# An antibody Fv against the single-stranded DNA-binding protein of Salinibacter ruber

A tyrosine at the end of a short helix is the landmark of this site on the single-stranded DNA-binding protein of Salinibacter ruber. The helix mixes charged and hydrophobic side chains, and a strand edge runs beside it. All structures and outcomes described here are computed, and none has been measured.

The target sequence: MPNRSINRNTFIGNLGDTPELTRVSENSVVCNFPLALDDSYEKNGETVEQTVWVEIEAWGKLGEICEQYLDRGSQVYIEGKLVSSTWEDEHGQTRKDLSVRAQEVQFLDSPGDAGGDGAMRQSDPAPEPTSQASGGQDDTFEPDDDLPF

The starting Fv: VH: QVQLVQSGGEVKKPGASVKVSCKASGYTFRNYAISWVRQAPGQGLEWMGWIIPIRGRTKYAQKVQGRVSMTIDTHTSTANMELRSLRSDDTAVYYCAKESFTLTVDADYLGLDVWGQGTTVTVSS VL: DVVMTQSPLSLPVTLGQPASISCRSSQSLDHSVRGNGLSWFQQRPGQSPRRLIYKISSRASGVPDRFSGSGSGTDFTLKISRVEAEDVGVYYCMQNVQYPYTFGGGTKVEIK

Computed backbone of the complex, before any changes:
């Protein structure tokens, strides 16, 4: 009798850092980036800022496109499955990393994020890094029950 | 349907600048790069670079690096290409073209799927 | 830069006969991640280019099945099984495996 599990994860969040593309083998690349999920709430009339971080991995051409199109602060929808890796540290202790392997990505950034109205991007032989990112839109869901709402 | 509609032709003197616009419709503009390709009279096609609307990230061909600027107006779904310090050998038809790809585990690059009608730029004294 | 070389430069063809256009790259386009980045375009007189083939052999939507692409490595071919009057124009190959994207010099197809 086969055992069946549901391993489907969906997120909307903002990249916490520039995506990093890594060649794993001759035929394989992976793009990694941290995704920030806003988990802020109100307590006694004040906002308590809280962020849940999810490590995203996107393989192959999907990963290349993500590395090419996304940057720190980009807002994305991610659909994927939770994956884990286990490794032994220098002290012989077992460690476990969790990430979400992307199966679908949607780019959600708002129009105009690239420097405002009518902005021109200068280009030169040594492009200057742009460290500013336009913010995403926060959604004020109230968590309740154990339903995904 | 996907369309790219470009601005009208222009006549310029050497040393001037030209700005060609490309208005997109029929797809989610911010999700796909716009490439610029030019064609001198009686000659082949030369890729100039692309701009990715979502972040304004650009990649320019080395041959035009330093003279070209590509920008995006997301409010109007318009890509712009400006070429400065014009020379007579910049006389060409300038095309914008939409890049194409998919964003699933079967992601793939699909090339330049839709082209604008072209904008003739003539540089003469 | 990857140089794309097309042959022939001019291809006069009798209506209803096959045509074959060669495109050769100066470097292998077999990229382990970005492979298949070879496209073919048609430019009819007075018009902008139109994508015919992408990923070496995939026909774009609305392109008749008389057009086919093949090849690998450095050697690629566009075939028209039966040339029609509307096929007159210049055909270009393009690679987008490496920057800058580069085009072949073009093959002008004419009716004899």
């Amino acid at each position: 009798m086969p055992n069946r599990s549901i391993n489907r994860n969906t997120f909307i969040g903002n990249l916490g850092d520039t995506p990093e593309l890594t060649r794993v083998s001759e035929n394989s690349v992976v793009c990694n980036f941290p995704l920030a999920l806003d988990d802020s709430y109100e307590k006694n009339g004040e906002t308590v800022e809280q962020t849940v971080w999810v490590e995203i991995e996107a393989w192959g051409k999907l990963g290349e496109i993500c590395e090419q199109y996304l940057d720190r602060g980009s807002q994305v929808y991610i659909e994927g499955k939770l994956v884990s890796s286990t490794w032994e540290d220098e002290h012989g202790q077992t460690r476990k990393d969790l990430s979400v392997r992307a199966q679908e990505v949607q780019f959600l950034d708002s129009p105009g994020d690239a420097g405002g109205d009518g902005a021109m991007r200068q280009s030169d032989p040594a492009p200057e890094p742009t460290s500013q990112a336009s913010g995403g839109q926060d959604d004020t869901f109230e968590p309740d029950d154990d339903l995904p709402f | 349907q996907v369309q790219l509609v470009q601005s009208g032709g222009e006549v310029k003197k050497p040393g001037a600048s030209v700005k060609v616009s490309c208005k997109a419709s029929g797809y989610t503009f911010r999700n796909y790069a716009i490439s610029w390709v030019r064609q001198a009279p009686g000659q082949g096609l030369e890729w100039m670079g692309w701009i990715i609307p979502i972040r304004g990230r650009t990649k320019y061909a080395q041959k035009v690096q330093g003279r070209v600027s590509m920008t995006i107006d997301t409010h109007t779904s318009t890509a712009n290409m400006e070429l400065r310090s014009l020379r007579s050998d910049d006389t060409a038809v300038y095309y914008c073209a939409k890049e194409s790809f998919t964003l699933t585990v079967d992601a793939d690059y699909l090339g330049l799927d839709v082209w604008g009608q072209g904008t003739t730029v003539t540089v003469s004294s | 830069d990857v140089v794309m070389t097309q042959s022939p430069l001019s291809l006069p063809v009798t209506l209803g006969q096959p045509a074959s256009i060669s495109c050769r790259s100066s470097q292998s386009l077999d990229h382990s991640v970005r492979g298949n980045g070879l496209s073919w375009f048609q430019q009819r007189p007075g018009q902008s280019p139109r994508r015919l083939i992408y990923k070496i052999s995939s026909r774009a939507s609305g392109v008749p099945d008389r057009f086919s692409g093949s090849g690998s490595g450095t050697d690629f071919t566009l075939k028209i099984s039966r040339v029609e009057a509307e096929d007159v124009g210049v055909y270009y190959c393009m690679q987008n495996v490496q920057y800058p994207y580069t085009f072949g010099g073009g093959t002008k197809v004419e009716i004899k």

Heavy- and light-chain residues carry the prefixes H: and L:, target residues have none, and numbering is sequential along each chain.

At the start, CDR-H1 and CDR-H2 gather around that tyrosine, Y69. CDR-H3 lies across L62 and I65 and pairs with the strand at Q103 and V105, while CDR-L1 reaches K61 and E64. Each step is compared with the baseline, the best design so far. The modelled pose shifts every time, so contacts can also change far from the altered residue.

## The heavy-chain loops around Y69

Step 1 combines H:Y32->R and H:I54->V, and the pair is predicted to be beneficial. H:32 only grazes Y69, whether tyrosine or arginine. H:I54 brushes Y69 and F107, whereas the smaller valine settles against Y69. That fit may help, but this step cannot divide the credit. Both changes enter the baseline.

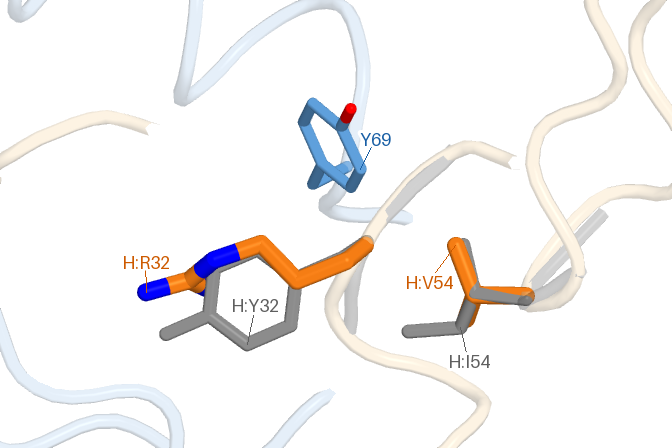
H:I54->V and H:Y32->R near Y69, with old side chains in gray, new ones in orange and target residues in blue. The close-ups each come from a single predicted structure, whose polar contacts are dashed; the description keeps to bonds found in a majority of the models.

In step 2, H:R30->L ranks higher and is kept. The arginine lies against D109 and forms a salt bridge with it; the leucine rests instead on S110, P111 and A114. Elsewhere, H:R55 loses its hydrogen bond to the L70 backbone. An exposed salt bridge often gains little over hydration, so nonpolar contact with this loop may be the better bargain.

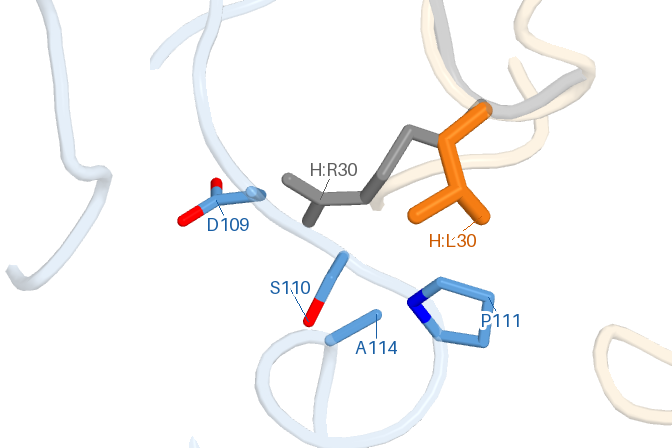
H:R30->L beside D109, S110, P111 and A114.

## CDR-H3 and CDR-H2 along the helix

Step 3, H:T102->L, comes out behind in the prediction and is dropped. Neither side chain does more than skim I65, and L:V33 loses its contact with K61. The added hydrophobic bulk finds no new packing, though the contacts give no clear cause for the decline.

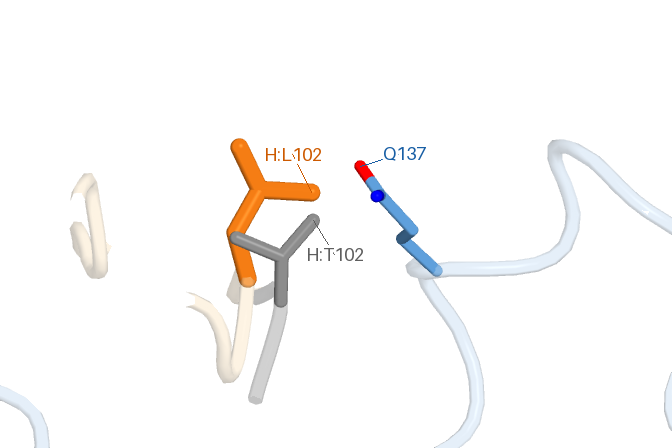
H:T102->L, with target residue Q137.

With H:R55->N, step 4 is superior by the score and becomes the baseline. The arginine lies against D71, hydrogen-bonds to S74 and pairs with D109. Asparagine trades these for hydrogen bonds to the Q68 backbone and to D71, and a short amide plausibly suits the end of the helix better than a long, flexible cation. L:V33 leaves K61 here too, so that loss alone is unlikely to explain step 3.

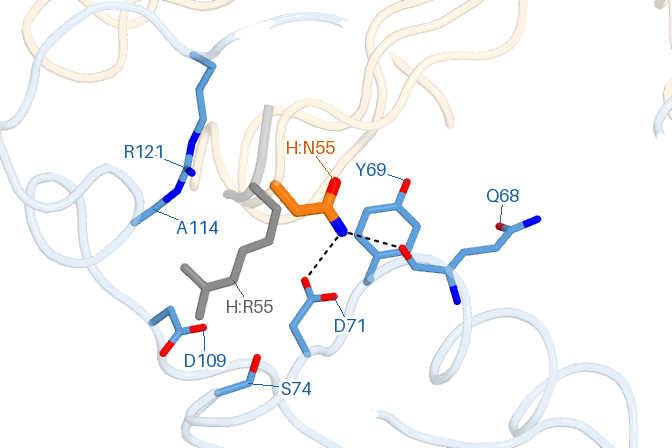
H:R55->N among Q68, Y69, D71, S74 and D109.

Step 5 makes H:V105->N and H:Y109->P, which together rank lower and are discarded. Asparagine preserves the valine's backbone pairing and packing with Q103. H:Y109, however, covers K61, E64 and I65 and hydrogen-bonds to E64, while proline retains only the K61 contact. K61 also loses its salt bridge with H:D108 and its hydrogen bond to the L:G35 backbone. The proline is the likelier culprit, although it is not tested alone.

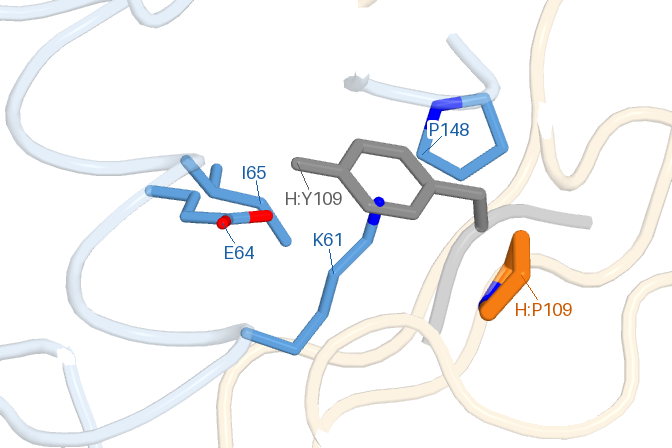
H:Y109->P facing K61, E64 and I65.

## CDR-L1 and the heavy-chain margins

L:D30->R, in step 6, is predicted to be neutral, and the baseline stands. Neither residue holds a steady target contact, which may be why reversing the charge matters so little. In the shifted pose, H:V54 gains contact with D109, H:D113 nears the like-charged D138, and H:R57 stops packing against Q68.

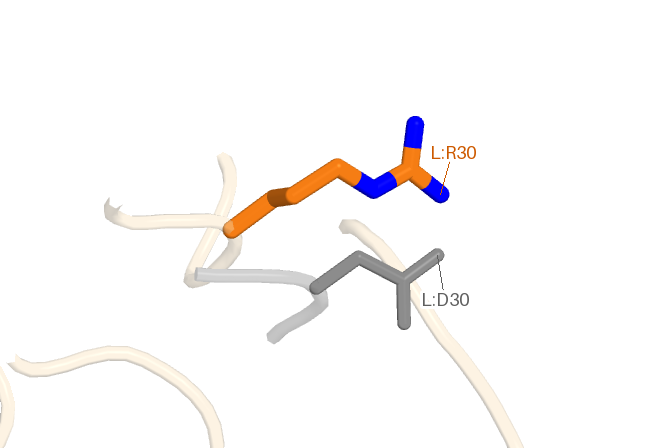
L:D30->R, with no target residue close enough to be drawn.

Step 7 tries H:P53->G, which is predicted to be deleterious and is not kept. This position has no lasting target contact either way, though H:L30 slips off S110. Proline restricts the backbone and glycine frees it, so the cost may lie in a less well-ordered CDR-H2.

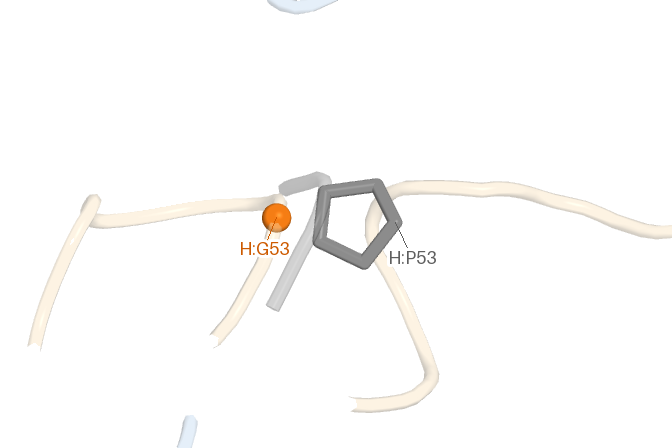
H:P53->G, with no target residue near enough to show.

In step 8, the reversion H:R32->Y joins L:V33->P; the design is inferior by the score and is set aside. H:32 remains at the fringe of Y69. L:V33 sits against V29, whereas proline gives that up and only glances off K61 and E64. The lost hydrophobic contact could matter, but either change might be responsible.

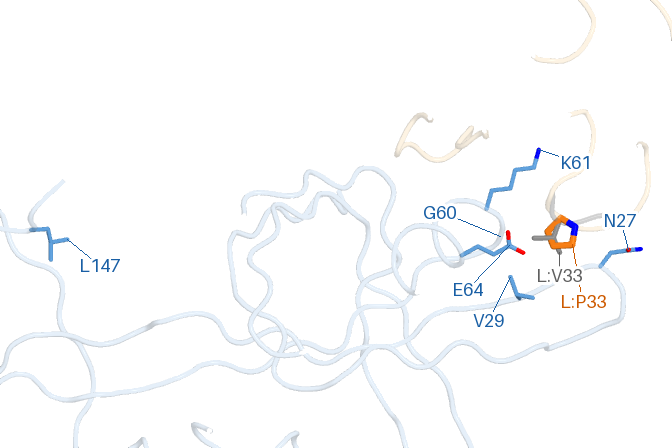
L:V33->P near N27, V29, K61 and E64.

## The strand edge and the end of the helix

Step 9 pairs H:V54->I with H:L103->G and ranks far lower, so neither is retained. Isoleucine still meets Y69 and also reaches D109. H:L103 nestles among L62, I65, V105 and F107; glycine keeps the backbone pairing with the target's V105 but none of that packing. The L:G35 hydrogen bond to K61 also goes. Emptying the hydrophobic patch probably does most of the damage, though the reversion may contribute.

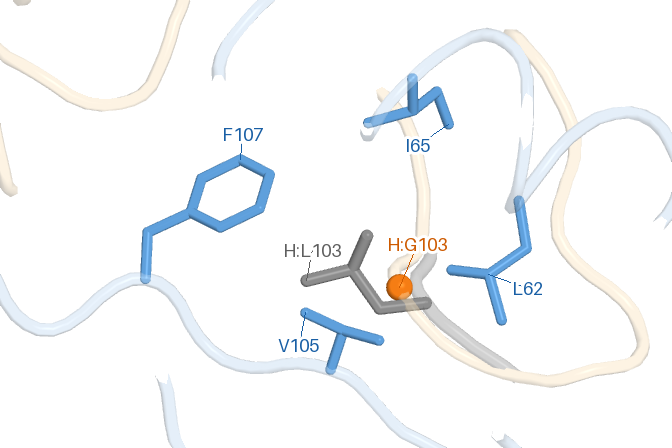
H:L103->G against L62, I65, V105 and F107.

H:R57->W, in step 10, comes out far behind in the prediction and is rejected. Arginine donates hydrogen bonds to the backbone of E67 and Q68, while tryptophan merely leans on Q68. H:N55 also loses its bond to D71. Backbone carbonyls at a helix's C-terminal end welcome a positively charged donor, a role that aromatic bulk apparently cannot fill.

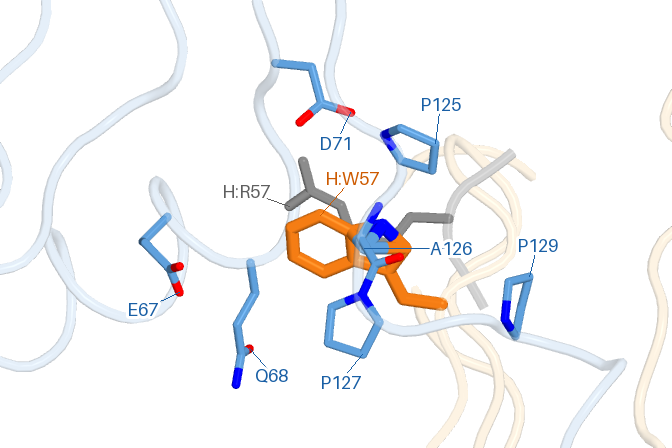
H:R57->W near E67, Q68 and D71.

Step 11 brings H:V105->S and L:H31->D, a combination predicted to be beneficial and carried forward. Serine keeps the valine's backbone pairing and packing with Q103, and L:31 makes no steady target contact before or after. H:R57 no longer packs against Q68. These contacts do not explain the gain, and neither change can claim it alone.

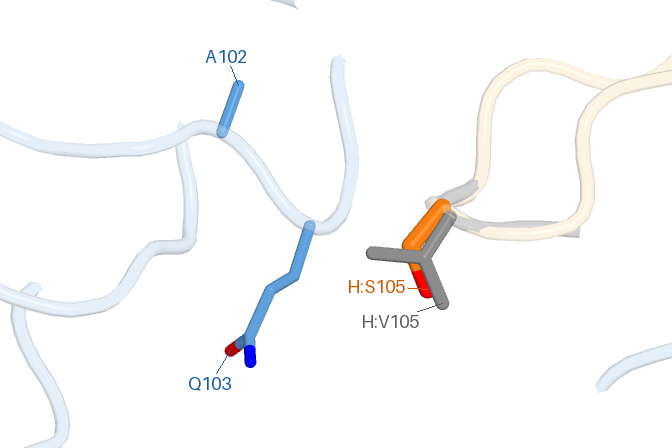
H:V105->S beside A102 and Q103.

For step 12, H:A33->D with H:R57->I is predicted to be strongly deleterious, and the baseline is unchanged. Aspartate keeps the alanine's backbone hydrogen bond to Y69 and adds another. Isoleucine, though, has no steady hold on the target, forfeiting the arginine's bonds to the E67 and Q68 backbone and its salt bridge with D71. The H:N55 bond to D71 disappears, as does the packing of H:L30 on D109 and H:S105 on Q103. Together with step 10, this points to the missing arginine, although placing a carboxylate at H:33 may carry its own cost.

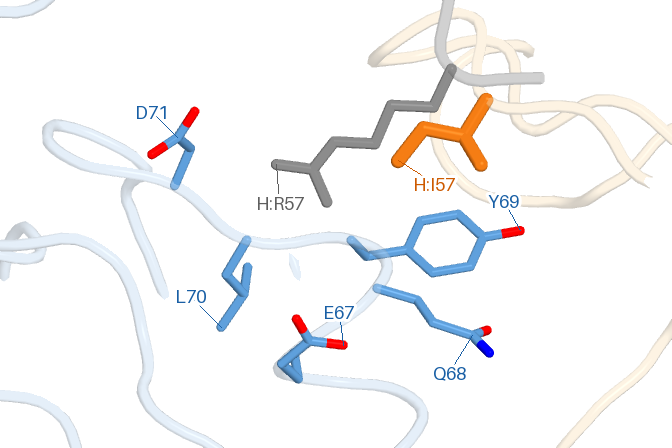
H:R57->I alongside E67, Q68, Y69, L70 and D71.

## CDR-H1 and CDR-L1 at the rim

Step 13 makes H:R32->Y on its own, ranks lower and is not adopted. Both residues make only slight contact with Y69, but the neighboring H:N31 loses its hydrogen bond to the F107 backbone. Arginine may therefore act indirectly, through the placement of the loop. The result suggests that H:32 contributes to the outcomes of steps 1 and 8.

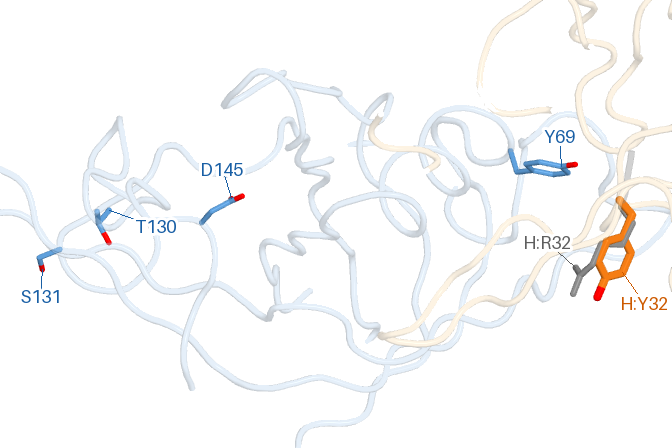
H:R32->Y, with Y69, T130, S131 and D145.

In step 14, L:S32->A ranks about level with the baseline, which stays. Serine brushes N27 and alanine packs against it, but the closer contact brings no evident benefit.

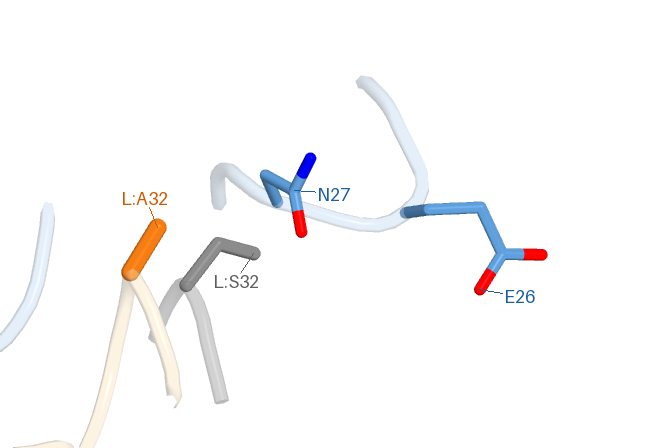
L:S32->A next to E26 and N27.

## The whole interface

The best design is the one from step 11, carrying H:R30->L, H:Y32->R, H:I54->V, H:R55->N, H:V105->S and L:H31->D. It ranks far higher than the start, and its interface is predicted with confidence.

Its sequence: VH: QVQLVQSGGEVKKPGASVKVSCKASGYTFLNRAISWVRQAPGQGLEWMGWIIPVNGRTKYAQKVQGRVSMTIDTHTSTANMELRSLRSDDTAVYYCAKESFTLTSDADYLGLDVWGQGTTVTVSS VL: DVVMTQSPLSLPVTLGQPASISCRSSQSLDDSVRGNGLSWFQQRPGQSPRRLIYKISSRASGVPDRFSGSGSGTDFTLKISRVEAEDVGVYYCMQNVQYPYTFGGGTKVEIK

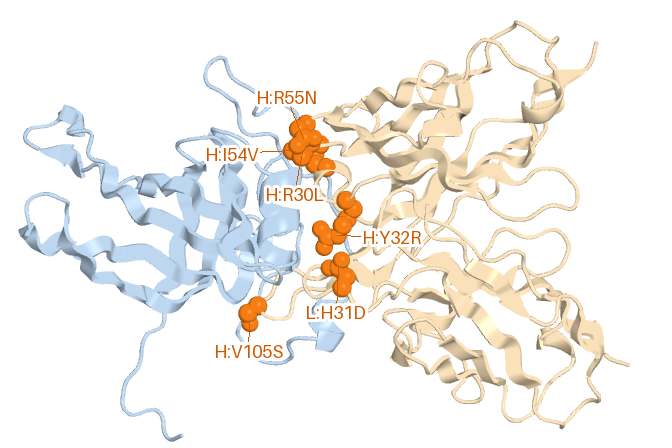
The final complex, with the target in pale blue, the binder in pale orange and side chains that differ from the start as orange spheres.

The predictions favor a hydrophobic center, with leucine at H:103 among L62, I65, V105 and F107, and H:F101 alongside. CDR-H3 pairs with the strand through its backbone, and a small polar residue is accommodated at H:105. Y69 is flanked by H:I52 and H:V54 and hydrogen-bonds to the backbone of H:A33.

At the end of the helix, the predictions favor hydrogen-bond donors: arginine at H:57 and the shorter asparagine at H:55, together engaging E67, Q68 and D71. At its other end, the preferred design matches K61 with H:D108, and E64 with L:R34 and H:Y109. On the rim, leucine is favored at H:30 against the P111 loop, and arginine over tyrosine at H:32.

They disfavor hydrophobic replacements for H:R57, glycine at H:53 and leucine at H:102. Glycine at H:103 and proline at H:109 or L:33 also look best avoided, though each appears only alongside another change.